# Fitting a nanobody to an acidic helical surface

A protein surface rich in aspartate and glutamate is comfortable in water. To cover it, a binder must replace that water with polar partners while finding what little nonpolar surface is available. This helical site, on an addiction module component from Povalibacter, posed that problem for a nanobody.

Target sequence: MSQQQDRTDDAIADPSRQFKTPMDVLRDPKLDVDAKRAILESWKKDAELLSTATNENMTGGESPIPTLQDVNIALEKLEKLSGRVN

Starting nanobody: DVQLQESGGGLVQAGGSLRLSCAASGSISSFKIMGWWRQAPGKEREFVARIILTVSTSLADSVKGRFTISIDSAENTLALQMNRLKPEDTAVYYCFARGSSKYWGQGTQVTVSS

A model of the two together, with the target as the first chain:
């Protein structure tokens, strides 16, 4: 029980290192809904911060919009699967 | 290096409330996660609540609807409001913080009498 919460905290701390895609979070059978939401919400914040940094640099780097979009899609599907209203 | 110090524990009758506080020596903005774990006599330490800074909160099923976790950025503290306390909530409560490293407080005793 506590070992699962430690794994959840590690994934919250660094989601993209622990999962290849946001949808992989939904597919993980060891995570409950609250853990999946926590991980995806953390990933969303990471993607938003990266997007802000990219926009402030005029280097012509690609926007992380696709990654943020992927996280938002996964969050929407999670809430639909859990029976919560989006 | 960060030090965490809990306060607010004590003895309370069942049905009562307590508010725990955790003061951090460094800026809490450097952490991604803060939370509370507890350990009852003869049991393993168990998760109670977590807050992902600027993002969301989570609570163990056994305390949902009774406990609330929050951060006071101005005071640089983490709080746990515990309502409708039960004897089963009796434990040492530990403050926890995670960034690149994990930090634990020394614990504060909460005792709920029947």
């Amino acid at each position: 029980m506590s070992q699962q919460q430690d794994r959840t905290d590690d994934a919250i701390a660094d989601p993209s290192r622990q999962f290849k895609t946001p949808m992989d979070v939904l597919r993980d059978p060891k995570l409950d809904v609250d853990a999946k939401r926590a991980i995806l919400e953390s990933w969303k914040k990471d993607a938003e911060l990266l997007s802000t940094a990219t926009n402030e640099n005029m280097t012509g780097g690609e926007s992380p919009i696709p990654t943020l979009q992927d996280v938002n899609i996964a969050l929407e599907k999670l809430e639909k699967l859990s029976g919560r209203v989006n | 290096d960060v030090q965490l110090q809990e306060s607010g524990g004590g003895l309370v009758q069942a049905g009562g409330s307590l508010r725990l506080s955790c003061a951090a020596s460094g800026s809490i903005s450097s952490f991604k996660i803060m939370g509370w774990w507890r350990q009852a006599p003869g049991k393993e330490r168990e998760f109670v609540a977590r807050i992902i800074l600027t993002v969301s909160t989570s609570l163990a099923d056994s305390v949902k609807g009774r406990f609330t976790i929050s951060i006071d950025s101005a005071e640089n503290t983490l709080a746990l409001q515990m309502n409708r306390l039960k004897p089963e909530d009796t434990a040492v409560y530990y403050c926890f913080a995670r960034g690149s490293s994990k930090y634990w407080g020394q614990g504060t005793q909460v005792t709920v009498s029947s």

All structures and binding effects described here were computed, not measured in a laboratory. Residues are numbered sequentially along each chain, without an antibody numbering scheme. Each mutant was made from the running best nanobody and compared with it.

## Isoleucine 52 to phenylalanine, arginine 98 to lysine

Predicted binding was reduced. Ile52 had rested against target Ile12 and Ala38, while Arg98 formed a salt bridge with target Asp10. The mutant could not be placed reliably, leaving both the bulkier ring and the shorter cation as possible causes.

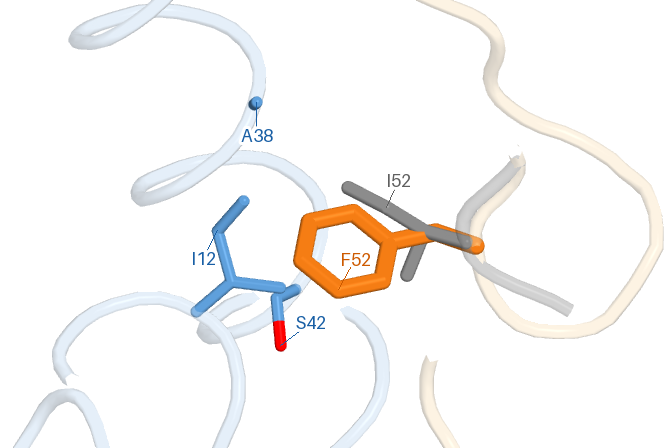
Isoleucine 52 to phenylalanine, overlaid on the earlier pose, with the old side chain gray, the new one orange, and target Ile12, Ala38 and Ser42 blue. Here and below, any dashes link polar atoms that lie close in one sampled model; the text follows the consensus of the predictions, so the two can differ.

## Serine 101 to threonine

This left predicted binding essentially unchanged. Ser101, in the CDR3 loop, had no steady target contact to lose, although the mutant's pose was uncertain. The starting design remained the running best.

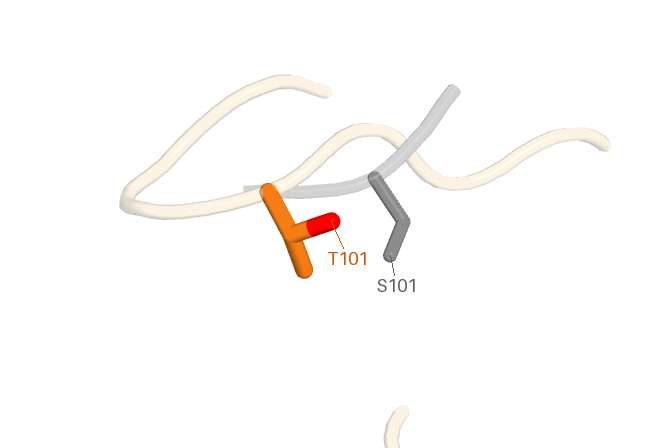
Serine 101 to threonine, with no target residue close enough to show.

## Serine 56 to methionine

The calculation strongly favored this mutant, which became the running best. Serine had only grazed target Glu41, whereas methionine lay against both Glu41 and Ala38, suggesting that a long, flexible, nonpolar chain suited this spot. The pose also shifted: binder Leu53 gained contacts with target Glu41 and Ser42, while binder Trp37, Arg50 and Val55 lost some packing.

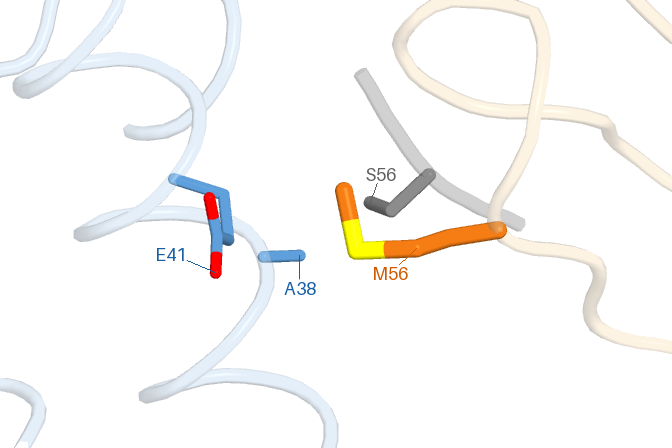
Serine 56 to methionine, beside target Ala38 and Glu41.

## Isoleucine 33 to arginine, arginine 98 to tyrosine

Predicted binding fell sharply. Ile33 had covered target Asp9 and Ile12, and Arg98 had paired with target Asp10. No dependable pose emerged, so relocating a positive charge apparently could not replace those interactions.

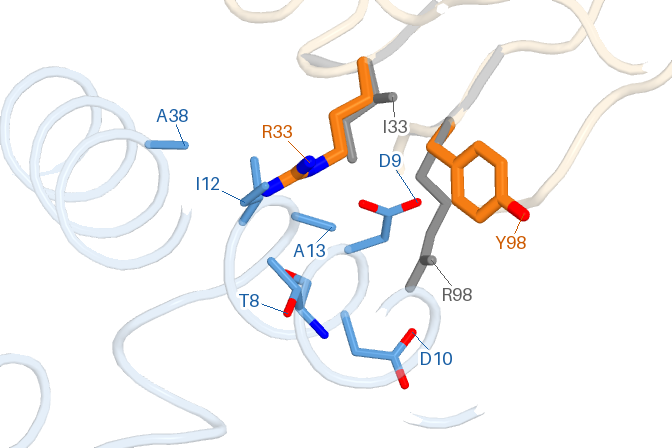
Isoleucine 33 to arginine and arginine 98 to tyrosine, overlaid on the earlier pose near target Asp9, Asp10 and Ile12.

## Methionine 56 to isoleucine

This mutant was inferior by the score. Methionine had spanned target Ala38 and Glu41, but the shorter, branched isoleucine only brushed Ala38. Reach probably mattered as well as hydrophobicity, and methionine stayed.

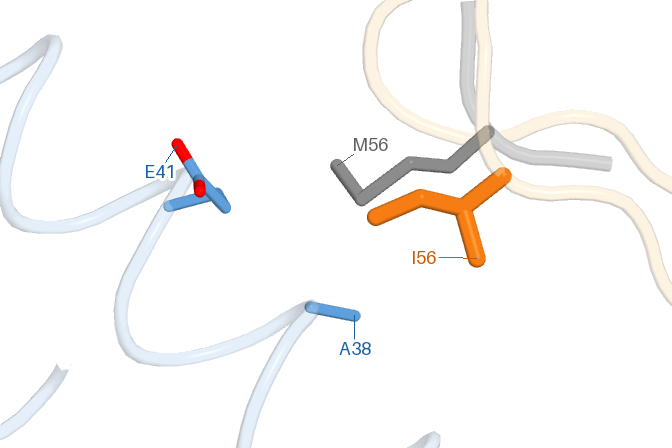
Methionine 56 to isoleucine, beside target Ala38 and Glu41.

## Lysine 32 to serine, glycine 99 to phenylalanine

The pair was strongly disfavored by the calculation. Lys32 had formed a salt bridge with target Asp46 and hydrogen bonds to target Ser42 and the Ala13 backbone. Serine was probably too short for that network, and phenylalanine may have crowded Ala13, which Gly99 had skimmed. The mutant's placement was unresolved.

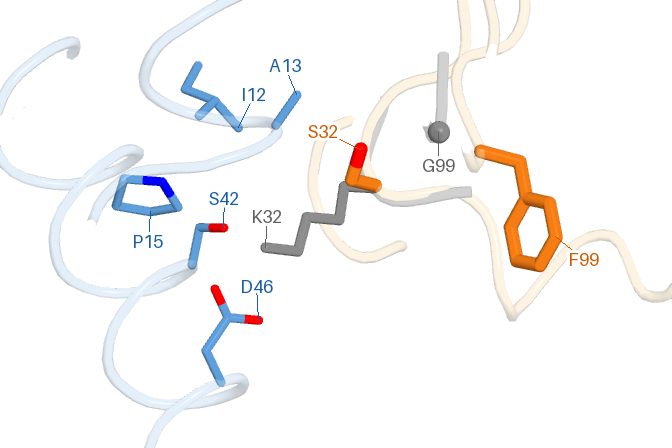
Lysine 32 to serine and glycine 99 to phenylalanine, overlaid on the earlier pose near target Ala13, Ser42 and Asp46.

## Arginine 50 to valine, arginine 98 to leucine

By the model, this mutant was much less likely to bind. The arginines had formed salt bridges with target Asp9 and Asp10, respectively. Hydrocarbon side chains offer carboxylates no polar partner, which may explain why no convincing pose appeared.

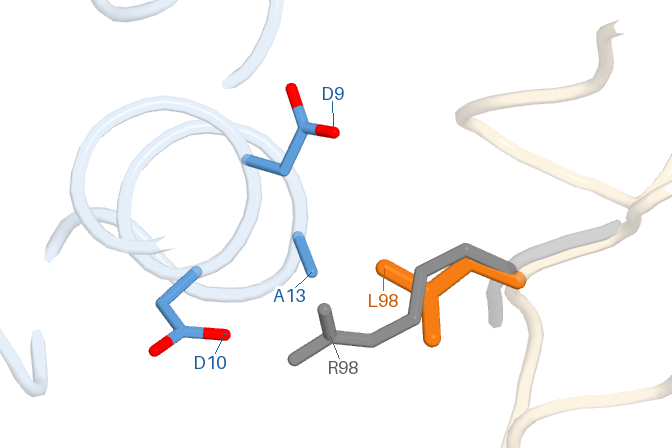
Arginine 98 to leucine, overlaid on the earlier pose near target Asp9, Asp10 and Ala13.

## Arginine 98 to glutamate, glycine 99 to glutamate

These substitutions were expected to hurt badly. They removed the salt bridge to target Asp10 and introduced negative charges where the loop had faced an acidic helix. Repulsion was a plausible cause, though the new geometry was uncertain.

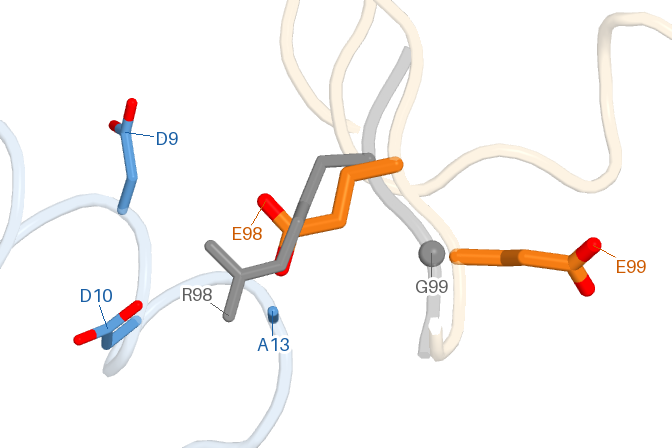
Arginine 98 and glycine 99, each to glutamate, overlaid on the earlier pose near target Asp9, Asp10 and Ala13.

## Methionine 34 to valine, arginine 50 to glutamine

Predicted binding improved greatly, and both substitutions were carried forward. Gln50 made a hydrogen bond to target Asp9 in place of the salt bridge, and binder Trp37 settled against target Ser2 and Gln5. Position 34 had no steady target contact before or after. The smaller side chains may have let the framework sit closer, but neither was tested alone.

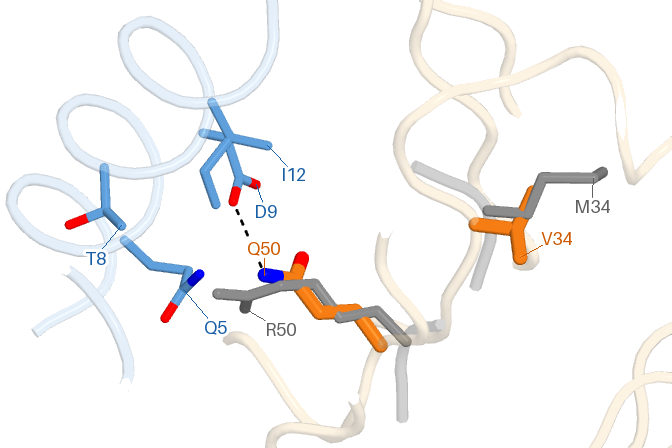
Methionine 34 to valine and arginine 50 to glutamine, with target Gln5, Asp9 and Ile12.

## Leucine 53 to tyrosine, methionine 56 to lysine

The score rated this mutant far inferior. Leu53 had lain against target Glu41 and Ser42; tyrosine instead met Ser42 and Lys45 and hydrogen-bonded to Asp46. Lys56 gained a salt bridge with target Glu41 but lacked methionine's contact with Ala38. The new polar bonds apparently did not repay the lost packing.

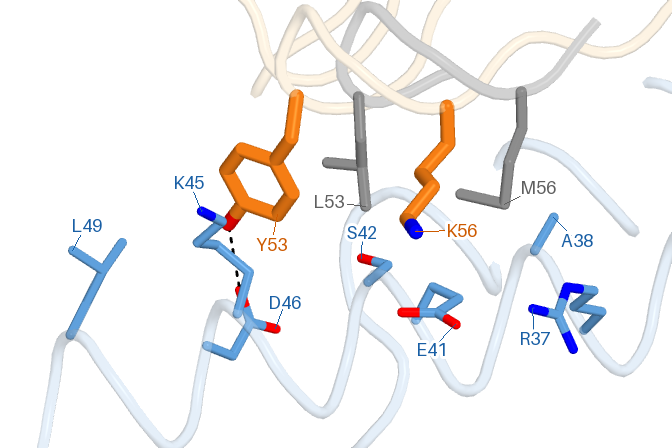
Leucine 53 to tyrosine and methionine 56 to lysine, near target Ala38, Glu41, Ser42, Lys45 and Asp46.

## Phenylalanine 96 to leucine

Predicted binding stayed about the same. Phe96 had made only glancing contact with target Asp9, and leucine made no consistent contact, suggesting that the ring contributed little. The running best kept phenylalanine.

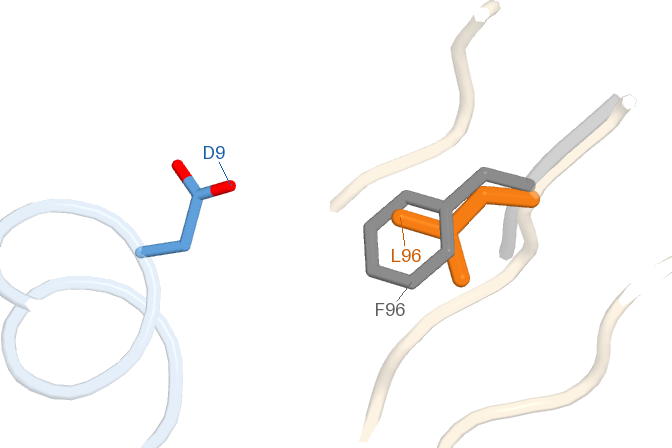
Phenylalanine 96 to leucine, near target Asp9.

## Methionine 56 to glycine, glycine 99 to aspartate

The calculation heavily disfavored this combination, and its pose was unreliable. Glycine removed the side chain that had covered target Ala38 and Glu41, while aspartate added a possibly unwelcome charge where Gly99 had approached target Ala13.

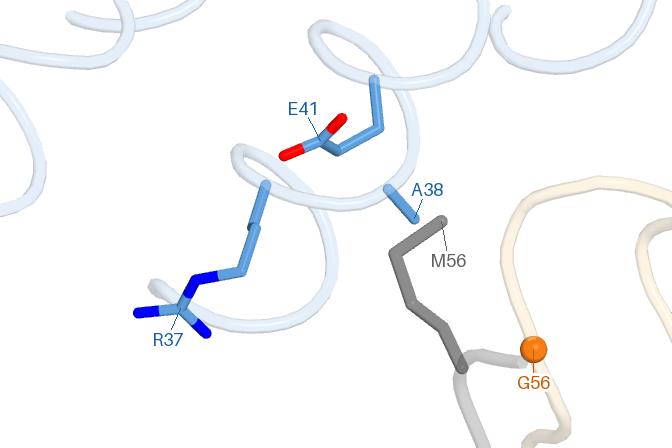
Methionine 56 to glycine, beside target Arg37, Ala38 and Glu41.

## Phenylalanine 96 to alanine, arginine 98 to glutamate

Binding became much less likely, by the model, with no clear pose. Reversing the charge opposite target Asp10 was the obvious suspect, although removing the ring at position 96 could also have disturbed the nanobody's own packing.

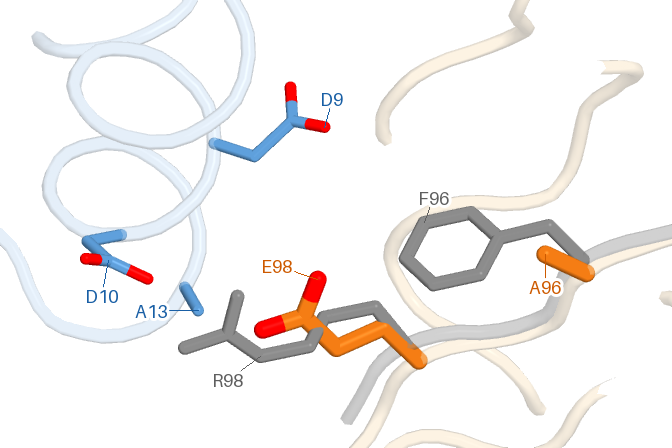
Phenylalanine 96 to alanine and arginine 98 to glutamate, overlaid on the earlier pose near target Asp9, Asp10 and Ala13.

## Lysine 32 to asparagine, leucine 53 to phenylalanine

Predicted binding was greatly reduced. Neutral asparagine could not reproduce lysine's salt bridge to target Asp46, and phenylalanine may have fitted poorly where leucine met target Glu41 and Ser42. There was no trustworthy pose to check either idea.

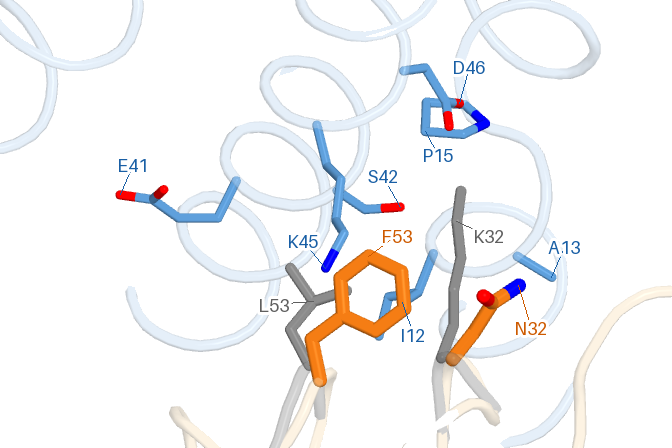
Lysine 32 to asparagine and leucine 53 to phenylalanine, overlaid on the earlier pose near target Ala13, Glu41, Ser42 and Asp46.

## Isoleucine 33 to asparagine

This single substitution was expected to hurt severely. Isoleucine had nestled against target Asp9 and Ile12, and the model could not settle on a pose without it. Because asparagine is similar in size but polar, the position probably needed a nonpolar surface.

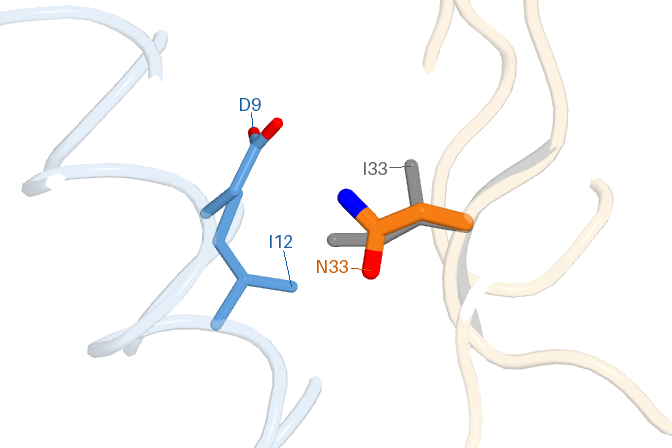
Isoleucine 33 to asparagine, overlaid on the earlier pose near target Asp9 and Ile12.

## Leucine 53 to tyrosine

On its own, tyrosine was disfavored by the calculation. It again hydrogen-bonded to target Asp46, and binder Lys64 gained a salt bridge with target Asp34. However, binder Ile52 and Met56 both lost contact with target Ala38, which probably outweighed the gains. The larger drop when Lys56 accompanied tyrosine suggested that lysine carried its own cost.

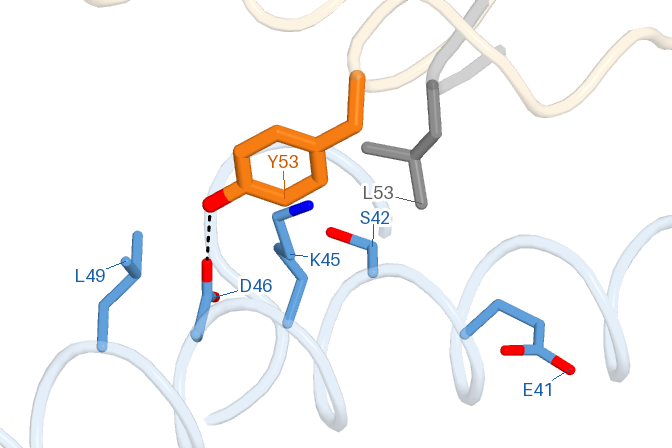
Leucine 53 to tyrosine, beside target Glu41, Ser42, Lys45 and Asp46.

## Threonine 54 to glycine, serine 58 to asparagine

This mutant was superior by the score and became the running best. Neither original residue had steadily contacted the target, nor did Gly54. Asn58 hydrogen-bonded to target Gln5, as binder Gln50 now did too. The amide's extra reach may have helped, though glycine could also have relaxed the loop.

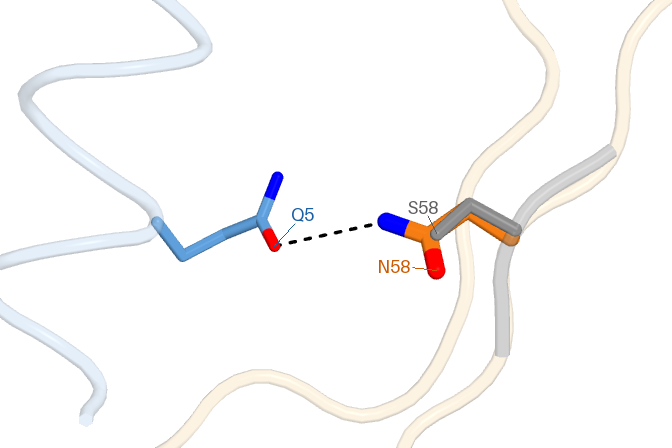
Serine 58 to asparagine, beside target Gln5.

## Isoleucine 52 to arginine

Predicted binding dropped steeply, and the mutant had no well-defined pose. Isoleucine had bridged target Ile12 and Ala38, a nonpolar patch that probably could not accommodate a long, charged side chain.

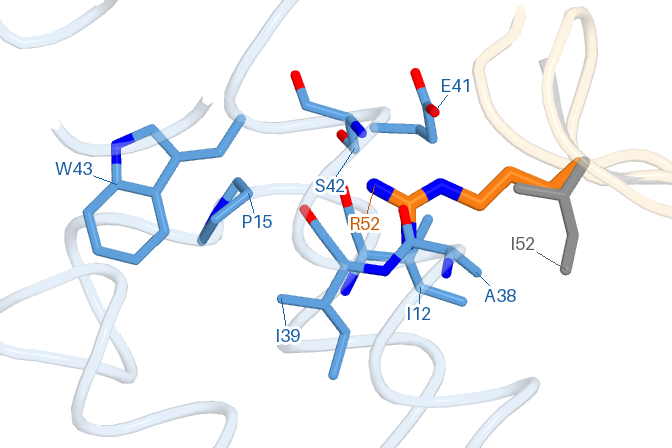
Isoleucine 52 to arginine, overlaid on the earlier pose near target Ile12, Ala38 and Glu41.

## What this target wants

The best design overall combined methionine 34 to valine, arginine 50 to glutamine, threonine 54 to glycine, serine 56 to methionine and serine 58 to asparagine. Its predicted binding was far better than the starting design's, and its interface was modelled with confidence.

Final nanobody: DVQLQESGGGLVQAGGSLRLSCAASGSISSFKIVGWWRQAPGKEREFVAQIILGVMTNLADSVKGRFTISIDSAENTLALQMNRLKPEDTAVYYCFARGSSKYWGQGTQVTVSS

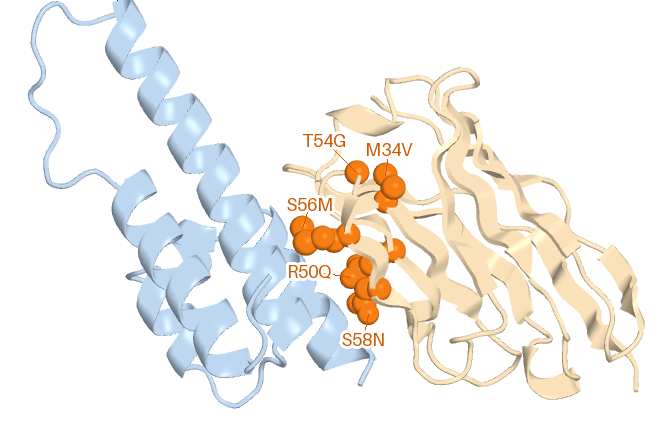
The final complex, with the target pale blue, the binder pale orange and the substituted side chains as orange spheres.

The predictions favored a nonpolar center: binder Ile33 and Ile52 around target Ile12, Leu53 against target Glu41 and Ser42, and a long, flexible Met56 across target Ala38 and Glu41. Around it, they favored keeping binder Lys32 opposite target Asp46 and Arg98 opposite target Asp10, although those cations were only ever changed alongside another residue. Near target Gln5 and Asp9, the preferred design used neutral amides, Gln50 and Asn58, while framework Trp37 and Phe47 met target Ser2 and Gln5.

The predictions argued against polar or charged residues in that center, tyrosine at binder position 53, shorter side chains at 56, and combinations that put acids at 98 or 99. They favored adding polar bonds where the central packing stayed intact.